# A nanobody interface with a Parachlamydiaceae TIGR02647 family protein

The target, a TIGR02647 family protein from a Parachlamydiaceae bacterium (possibly a single domain of it), has the sequence: MGNKSHTKDEKLMVCLYETALEANDVHAQFSRYDIGGKIGLHPKGIDTICVLLLQANFIKKGDQDKILLTKNGEELVHRLLRE

The starting binder is a nanobody (VHH), numbered sequentially rather than by an antibody scheme: QVQLQESGGGLVQPGGSLRLSCAASGRLSSNYVMSWFRQAPGKEREFVAVAYWDGSETFYADSVQGRFTVSRDDAKNTVYLQMNSLKPEDTAVYYCAIALGGLNLTNYDYWGQGTQVTVSA

Modelled complex:
Amino acid sequence: MGNKSHTKDEKLMVCLYETALEANDVHAQFSRYDIGGKIGLHPKGIDTICVLLLQANFIKKGDQDKILLTKNGEELVHRLLRE
Amino acid sequence: QVQLQESGGGLVQPGGSLRLSCAASGRLSSNYVMSWFRQAPGKEREFVAVAYWDGSETFYADSVQGRFTVSRDDAKNTVYLQMNSLKPEDTAVYYCAIALGGLNLTNYDYWGQGTQVTVSA
Repeated sequence: MGNKSHTKDEKLMVCLYETALEANDVHAQFSRYDIGGKIGLHPKGIDTICVLLLQANFIKKGDQDKILLTKNGEELVHRLLRE
Repeated sequence: QVQLQESGGGLVQPGGSLRLSCAASGRLSSNYVMSWFRQAPGKEREFVAVAYWDGSETFYADSVQGRFTVSRDDAKNTVYLQMNSLKPEDTAVYYCAIALGGLNLTNYDYWGQGTQVTVSA
């Protein structure tokens, strides 16, 4: 059985989801640097991961530097939390 | 070590279908993802689809959603990309890739050599 710790991409997605739930809006927008910072990422790493998550349609751009979940992103997080 | 071998590419008319295969050899633990990417000449590599190791969740780029489907044959240790309603814009070399330990879009551990798909009248 493999290790269940999440990757940086997965941690960022989970953090975004949990932050949105606290705001009572699963699709609320948050600064990518605030979200990435909570899980210990440097800004350059945050930028790289977010570009790829955008391309994969797990997040989409909000105002300025903000990001929010897509339907795919929410479904991905639901899988990650079951594991 | 894991080796990936794509197959099933070819020439097809617009509106047609192709099924690509990605056969994995070697030892894979649980908790990996397999992704399809594509790259057309002069363009950046583009994400197409990703599936988790158990096949329970599959995610698609917007440009292929509803037309492409990932499936697997566990007996053959093979993942497929069924491509329907093909368009000239789908013309590219298609690659499969594996990331160990979960979704890791910045660093895939294993890549196949690619298979050419050409959609032309």

The target site is largely helical. It offers a hydrophobic surface (Ile49, Leu52, Leu53, Phe58, Leu76) bordered by polar residues (Thr7, Asp9, Glu10, Asn72, Glu75, Arg79). The nanobody's CDR2 starts against the Leu76 and Arg79 side, while CDR3 spans the region from Glu10 to Leu52.

All structures and effects on binding described here are computed predictions, not laboratory measurements. Each candidate is built on the current lead and compared with it. Substituted residues belong to the binder, and their contact partners to the target.

## CDR2 and CDR3 across the hydrophobic surface

The first candidate is Y52L/E57G/F59S. Binder Tyr52 hydrogen-bonds to Glu10 and touches Leu76 and Arg79, Glu57 forms salt bridges with Arg79 and Arg82, and Phe59 lies against Phe58, Glu75 and Leu76. The candidate ranks better and becomes the current lead. The new leucine retains Leu76, Gly57 gives up the salt bridges, and Ser59 hydrogen-bonds to Asn72 and the Ala56 backbone. Binder Trp53 also reaches Leu80. Smaller side chains may let the loop settle more closely, though no single substitution can be credited.

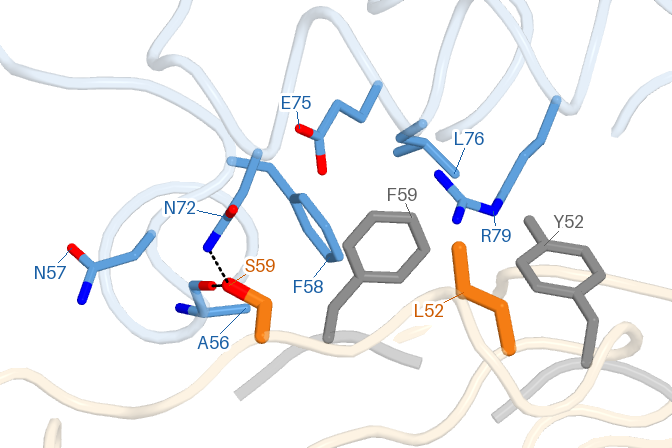
F59S and Y52L near target Ala56, Phe58, Asn72 and Leu76, with old side chains gray, new ones orange and target residues blue. Throughout, dashed lines are the polar contacts of just the one model drawn; the text counts only contacts that most of the models share.

G57I/T106I changes a glycine that grazes Arg79 and a threonine resting on Thr48, Ile49 and Leu52. Predicted affinity holds level, and the lead stays. Ile57 leans on Arg79 and Ile106 keeps the threonine's partners, so extra hydrophobic bulk here seems to add little.

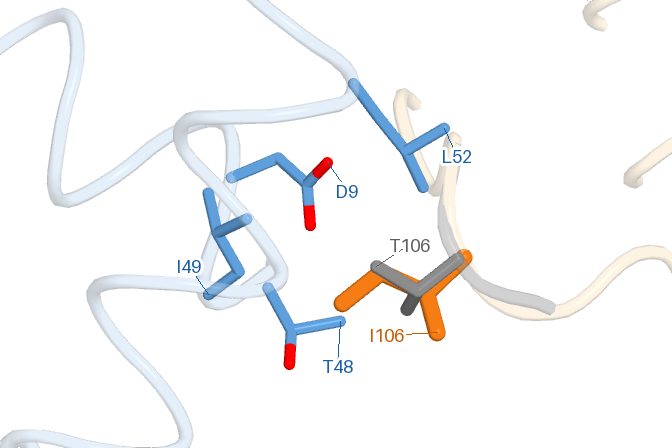
T106I beside target Thr48, Ile49 and Leu52.

L103F/L105P replaces both CDR3 leucines. Leu103 touches Asp9, Glu10, Phe58 and Leu76, with backbone hydrogen bonds to Thr7 and Glu10. Leu105 covers Leu52 and Leu53 and bonds to Asp9 through its backbone. The candidate is far inferior by the score, and the model cannot place it reliably. Proline lacks an amide hydrogen to donate, and phenylalanine may crowd its site; either could unseat the loop.

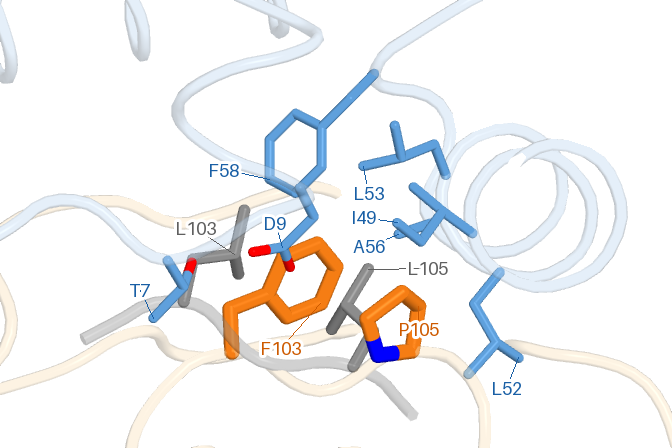
L103F and L105P among target Thr7, Asp9, Leu52, Leu53 and Phe58.

D54Y exchanges an aspartate that is salt-bridged to Arg79. Predicted affinity rises sharply, making this the current lead. Tyr54 lies against Glu75, Leu76 and Arg79 and hydrogen-bonds to the Leu76 backbone, while binder Ser56 switches its hydrogen bond from Arg79 to Glu75. A ring that covers the helix and adds a polar anchor is probably worth more than an exposed ion pair.

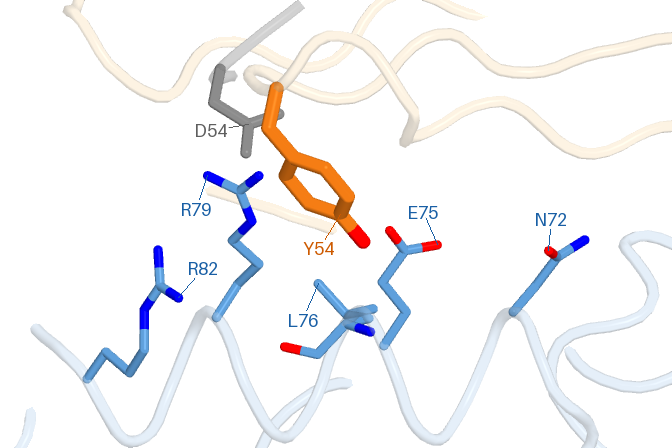
D54Y beside target Glu75, Leu76 and Arg79.

## The loop margins and their neighbours

S56D/G101K/T106S alters the serine bonded to Glu75, a glycine skimming Thr7 and Glu10, and the threonine against Thr48, Ile49 and Leu52. The ranking is essentially unchanged, and the lead is retained. Asp56 brings like charge near Glu75, while Lys101 and Ser106 only brush the target. These positions appear peripheral, although opposing effects could cancel.

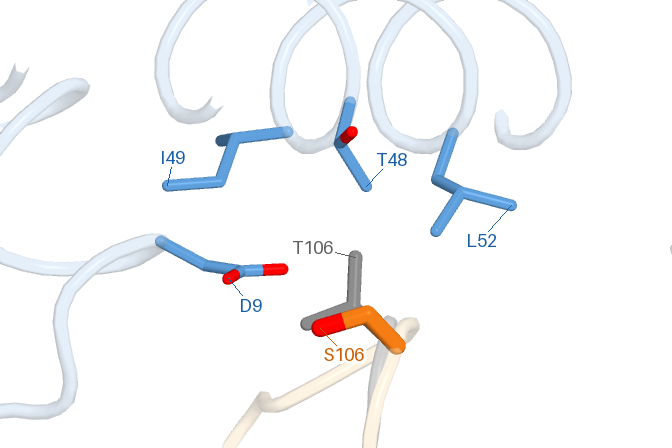
T106S near target Asp9, Thr48, Ile49 and Leu52.

In G102L/L105W, the original glycine lightly contacts Thr7 and Glu10, and the leucine covers Leu52 and Leu53. The modelled interface deteriorates severely. Trp105 finds no stable partner, Leu102 grazes the distant Leu80, and binder Leu103 loses its backbone bonds to Thr7 and Glu10. The added bulk apparently displaces CDR3.

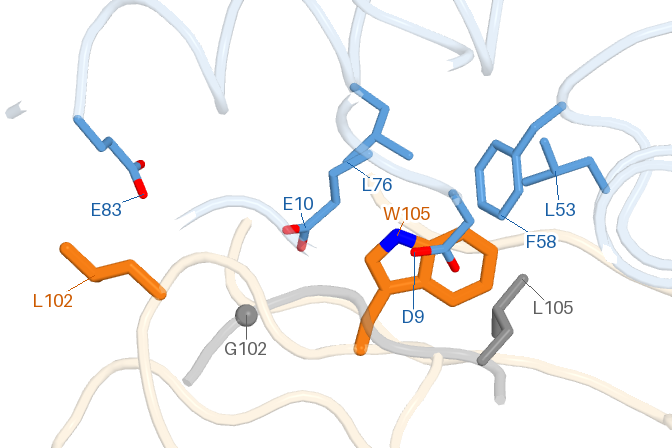
L105W and G102L near target Asp9, Glu10, Leu53 and Phe58, with the old binder laid onto the new pose.

L52F/W53I changes the binder leucine touching Phe58 and Leu76 and the tryptophan touching Leu76 and Leu80. By the model, this candidate is much less likely to bind. Phe52 keeps the leucine's partners, but Ile53 has no lasting contact and binder Tyr54 loses Glu75 and Leu76. Either the larger residue at 52 or the smaller one at 53 may disturb the seating of CDR2.

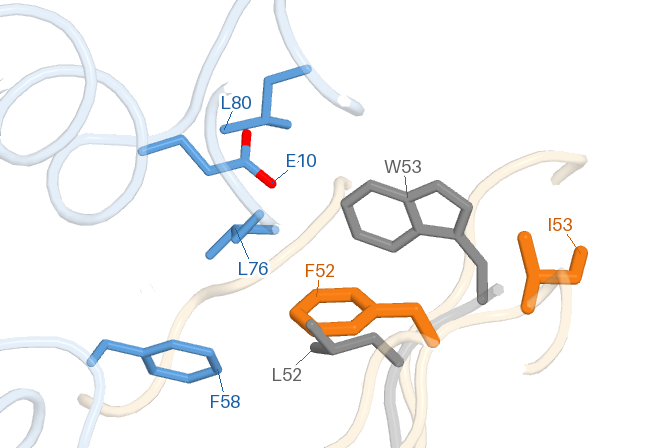
L52F and W53I near target Phe58, Leu76 and Leu80.

Y54L/L103K replaces the tyrosine bonded to the Leu76 backbone and the leucine lying by Asp9, Glu10 and Phe58. It ranks far worse, with no dependable binding geometry. Leucine cannot supply a side-chain hydrogen bond, and lysine, despite the nearby acids, may be poorly suited to the surface of Phe58.

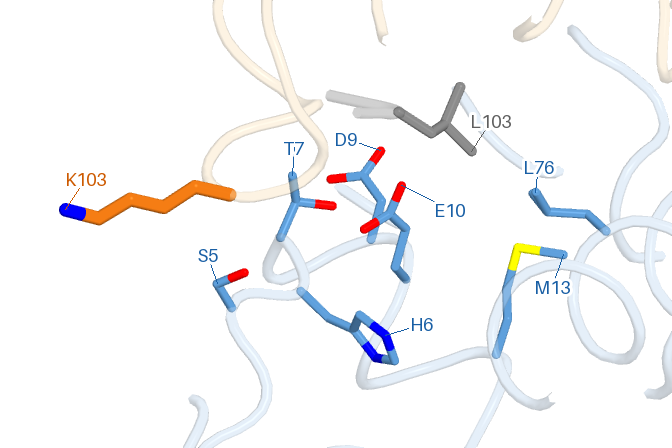
L103K near target Thr7, Asp9, Glu10 and Met13, with the variant laid onto the earlier design's pose.

W53F/S56T/G102A modifies the tryptophan against Leu76 and Leu80, the serine bonded to Glu75, and the glycine beside Thr7 and Glu10. Predicted affinity falls steeply, and the model settles on no trustworthy complex. Conservative as these substitutions look, a smaller ring may cover too little, or the loop may need glycine's flexibility.

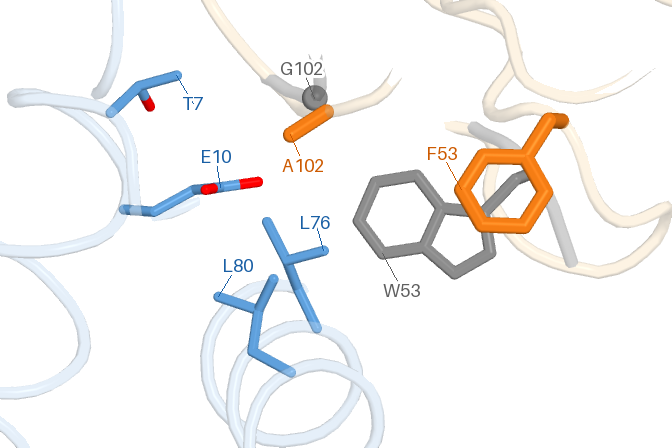
W53F and G102A near target Thr7, Glu10, Leu76 and Leu80.

T106S alone trims the threonine contacting Thr48, Ile49 and Leu52. The candidate is level with the lead, which stays. Ser106 merely grazes Thr48 and Leu52, suggesting that the threonine's packing contributes little.

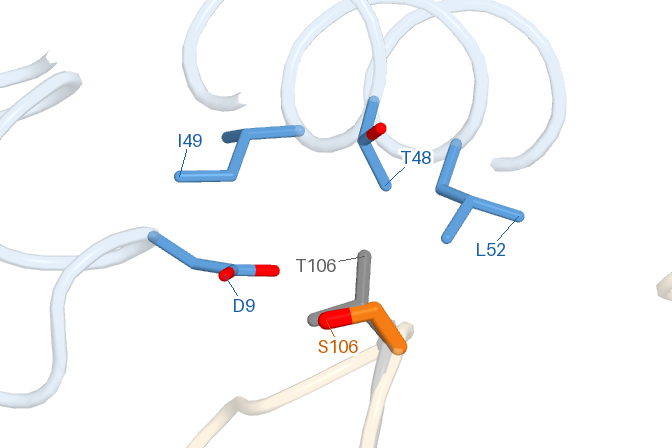
T106S beside target Thr48, Ile49 and Leu52.

## Around target Phe58 and the adjoining helices

S59Y replaces the serine that touches Phe58 and hydrogen-bonds to Asn72 and the Ala56 backbone. The result is far inferior by the score. Tyr59 contacts Phe58 and Asn72 and bonds to Glu75, but the serine's hydrogen bonds vanish, as does the bond from binder Tyr54 to Leu76. The large ring probably pushes CDR2 out of position.

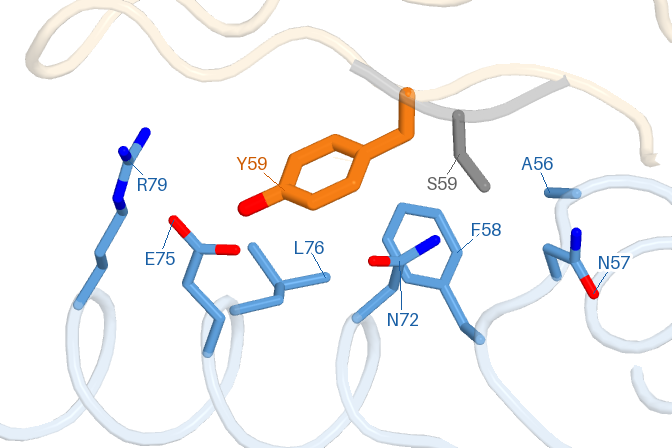
S59Y among target Ala56, Phe58, Asn72 and Glu75.

L105I/T106F alters the leucine that bonds to Asp9 and covers Leu52 and Leu53, along with the threonine beside it. The modelled interface deteriorates greatly. Phe106 keeps the threonine's partners, Thr48, Ile49 and Leu52, whereas Ile105 retains only Leu52. Branching close to the backbone may disrupt the Asp9 bond, though the neighbouring ring could also be responsible.

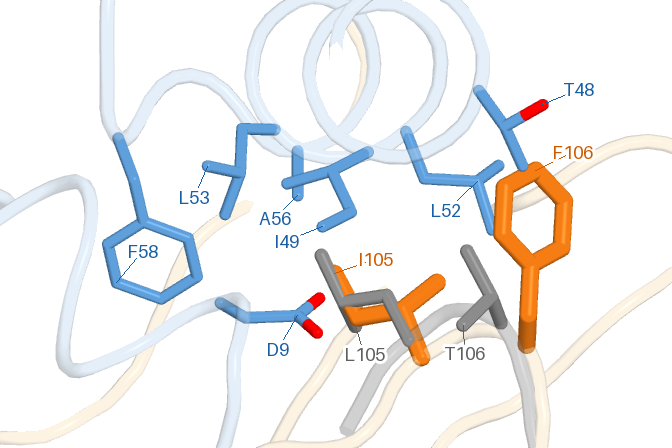
L105I and T106F near target Asp9, Ile49, Leu52 and Leu53.

L52E/L103M changes two binder leucines that both touch Phe58. This candidate is far less likely to bind, by the model, and its placement is uncertain. A carboxylate facing Phe58 and Leu76 would be costly to bury, although methionine's share in the loss is unknown.

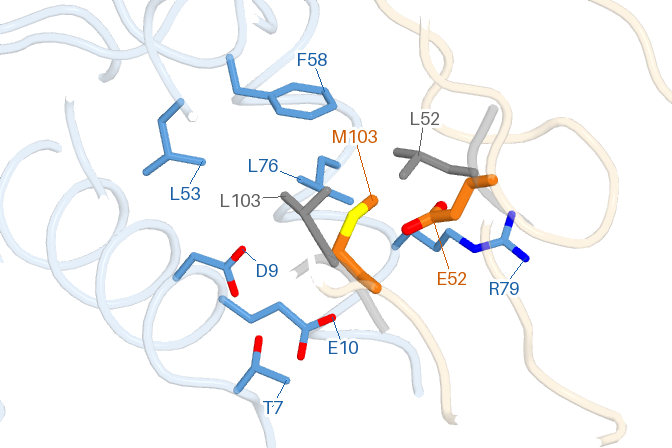
L103M and L52E near target Glu10, Phe58 and Leu76.

Y54I/S59D replaces the residues bonded to the backbones of Leu76 and Ala56, respectively. Predicted affinity falls drastically, and no reliable pose emerges. Isoleucine lacks both ring and hydroxyl, while a charged aspartate cannot donate a hydrogen bond as serine can, so both anchors may be lost.

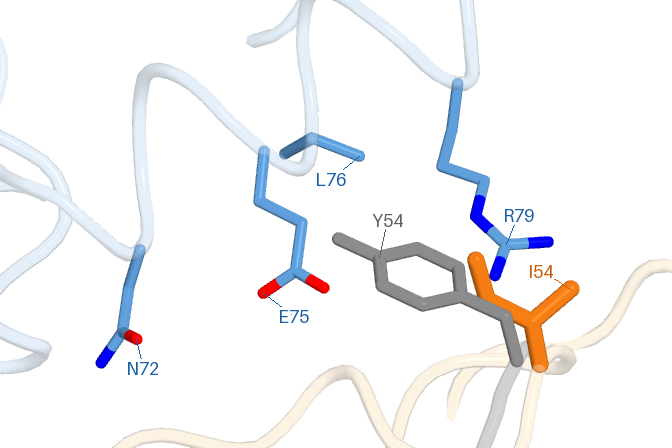
Y54I near target Glu75, Leu76 and Arg79, with the variant laid onto the earlier design's pose.

Y54F/S59N/L105F revisits those two residues and adds the leucine over Leu52 and Leu53. It ranks much worse. Asn59 keeps the serine's hydrogen bonds and Phe105 extends to Ala56 and Phe58, but Phe54 lacks the bond to Leu76, and binder Leu103 loses Phe58. The missing hydroxyl or crowding in CDR3 may outweigh the added contacts.

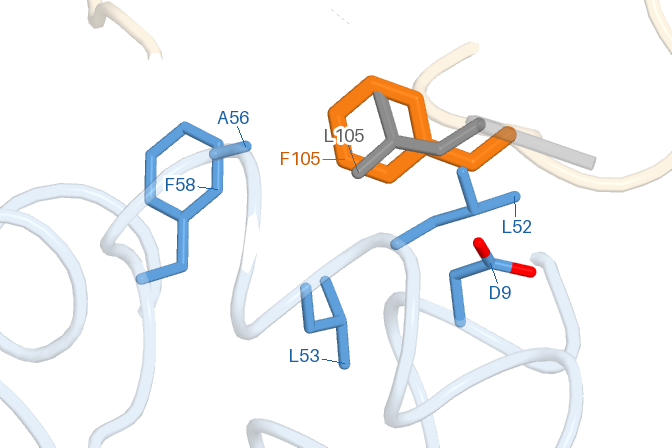
L105F among target Leu52, Leu53, Ala56 and Phe58.

S56D alone removes the serine that hydrogen-bonds to Glu75. Predicted affinity scarcely moves, leaving the lead in place. Asp56 makes no persistent contact, so the serine's bond seems dispensable.

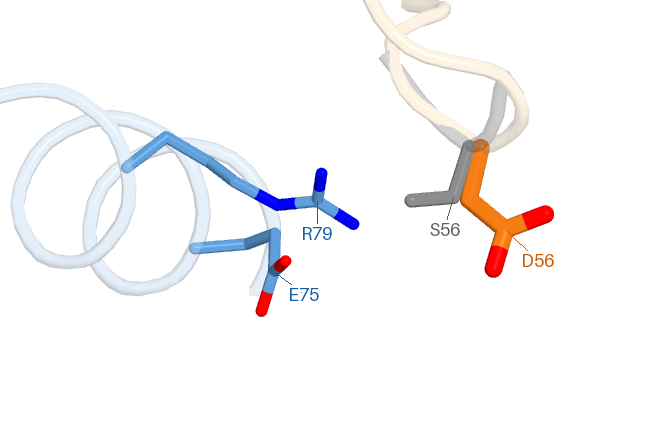
S56D near target Glu75 and Arg79.

Y54D/S59F returns the residues bonded to Leu76 and to Ala56 and Asn72 to their starting identities. The candidate is markedly inferior by the score. Phe59 regains broad contact, but Asp54 has no steady partner, and binder Val50 and Leu52 both lose Phe58. This fits the view that CDR2 sits best with tyrosine at 54 and a small residue at 59.

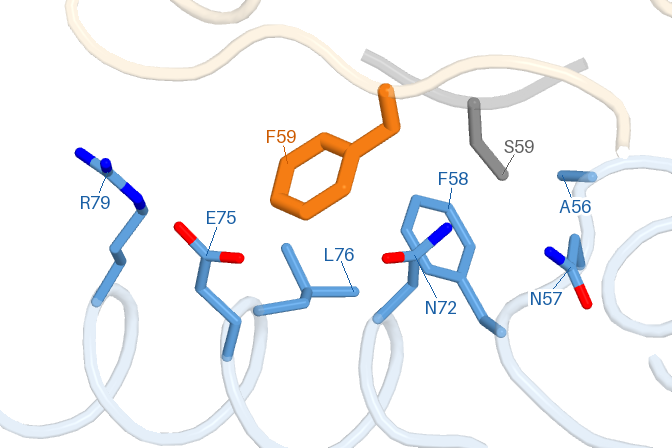
S59F among target Phe58, Asn72, Glu75 and Leu76.

## The CDR3 flanks

T106S/Y108A shortens the threonine against Thr48, Ile49 and Leu52 and a tyrosine with no stable target contact. The modelled interface improves, and this becomes the current lead. Ser106 touches the target lightly and Ala108 remains unengaged. Elsewhere, binder Leu103 gains Leu76, Asn104 gains Thr7 and Phe47 forms a backbone bond to Gln55, while Leu105 loses Leu53. Because T106S alone is neutral, the gain probably involves Y108A, though the contacts do not explain how.

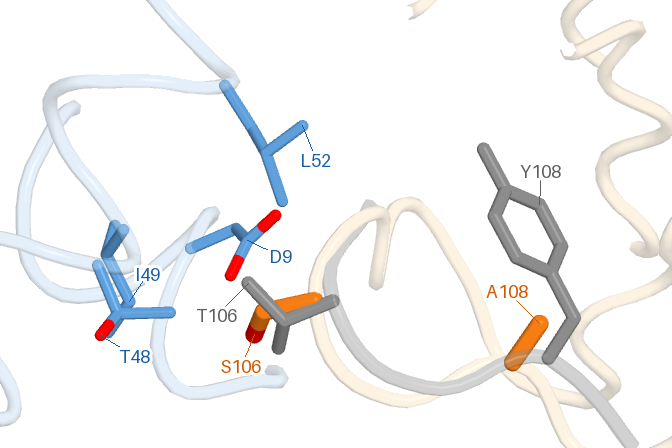
T106S and Y108A, with target Asp9, Thr48, Ile49 and Leu52.

G101Y/L103N changes the glycine skimming Thr7 and Glu10 and the leucine touching Asp9, Glu10, Phe58 and Leu76. Predicted affinity falls far below the lead's, and the model finds no credible arrangement. Asparagine is probably too polar for Phe58 and Leu76, and tyrosine may add crowding.

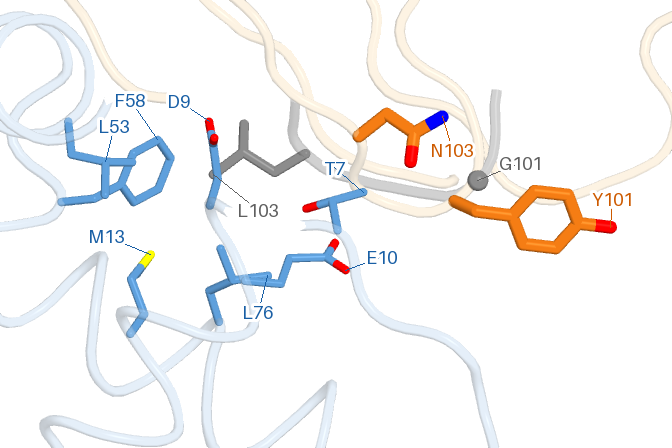
L103N and G101Y near target Thr7, Glu10, Phe58 and Leu76, with the variant laid onto the earlier design's pose.

## The interface as a whole

The best design carries Y52L/D54Y/E57G/F59S/T106S/Y108A. It ranks far better than the start, and its interface is predicted with confidence.

Its sequence is: QVQLQESGGGLVQPGGSLRLSCAASGRLSSNYVMSWFRQAPGKEREFVAVALWYGSGTSYADSVQGRFTVSRDDAKNTVYLQMNSLKPEDTAVYYCAIALGGLNLSNADYWGQGTQVTVSA

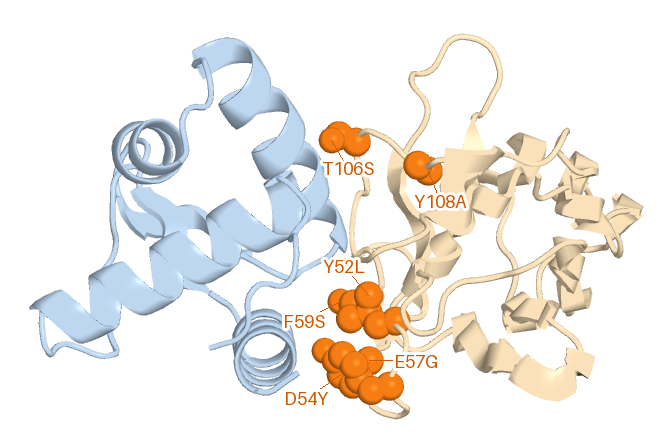
The final complex, with the target pale blue, the binder pale orange and the side chains that differ from the start shown as orange spheres.

The predictions favor a binder that covers target Phe58, Leu76 and Leu80 with well-fitted hydrophobic side chains, secured by hydrogen bonds. In CDR2, the clearest preferences are tyrosine at 54, bonded to the Leu76 backbone, and a small serine at 59, bonded to Ala56 and Asn72. Leucine at 52 and tryptophan at 53 complete that surface. In CDR3, the model favors Gly102 and leucines at 103 and 105, whose backbones engage Thr7, Asp9 and Glu10. The evidence for positions 52, 53, 102, 103 and 105 comes only from combined substitutions.

Binder positions 56, 57 and 106 tolerate some variation, alanine appears to suit 108, and salt bridges to target Arg79 seem unnecessary. The predictions argue against large rings at 59, loss of the tyrosine at 54, charged or polar side chains facing the hydrophobic centre, and bulk or backbone constraints that shift CDR3.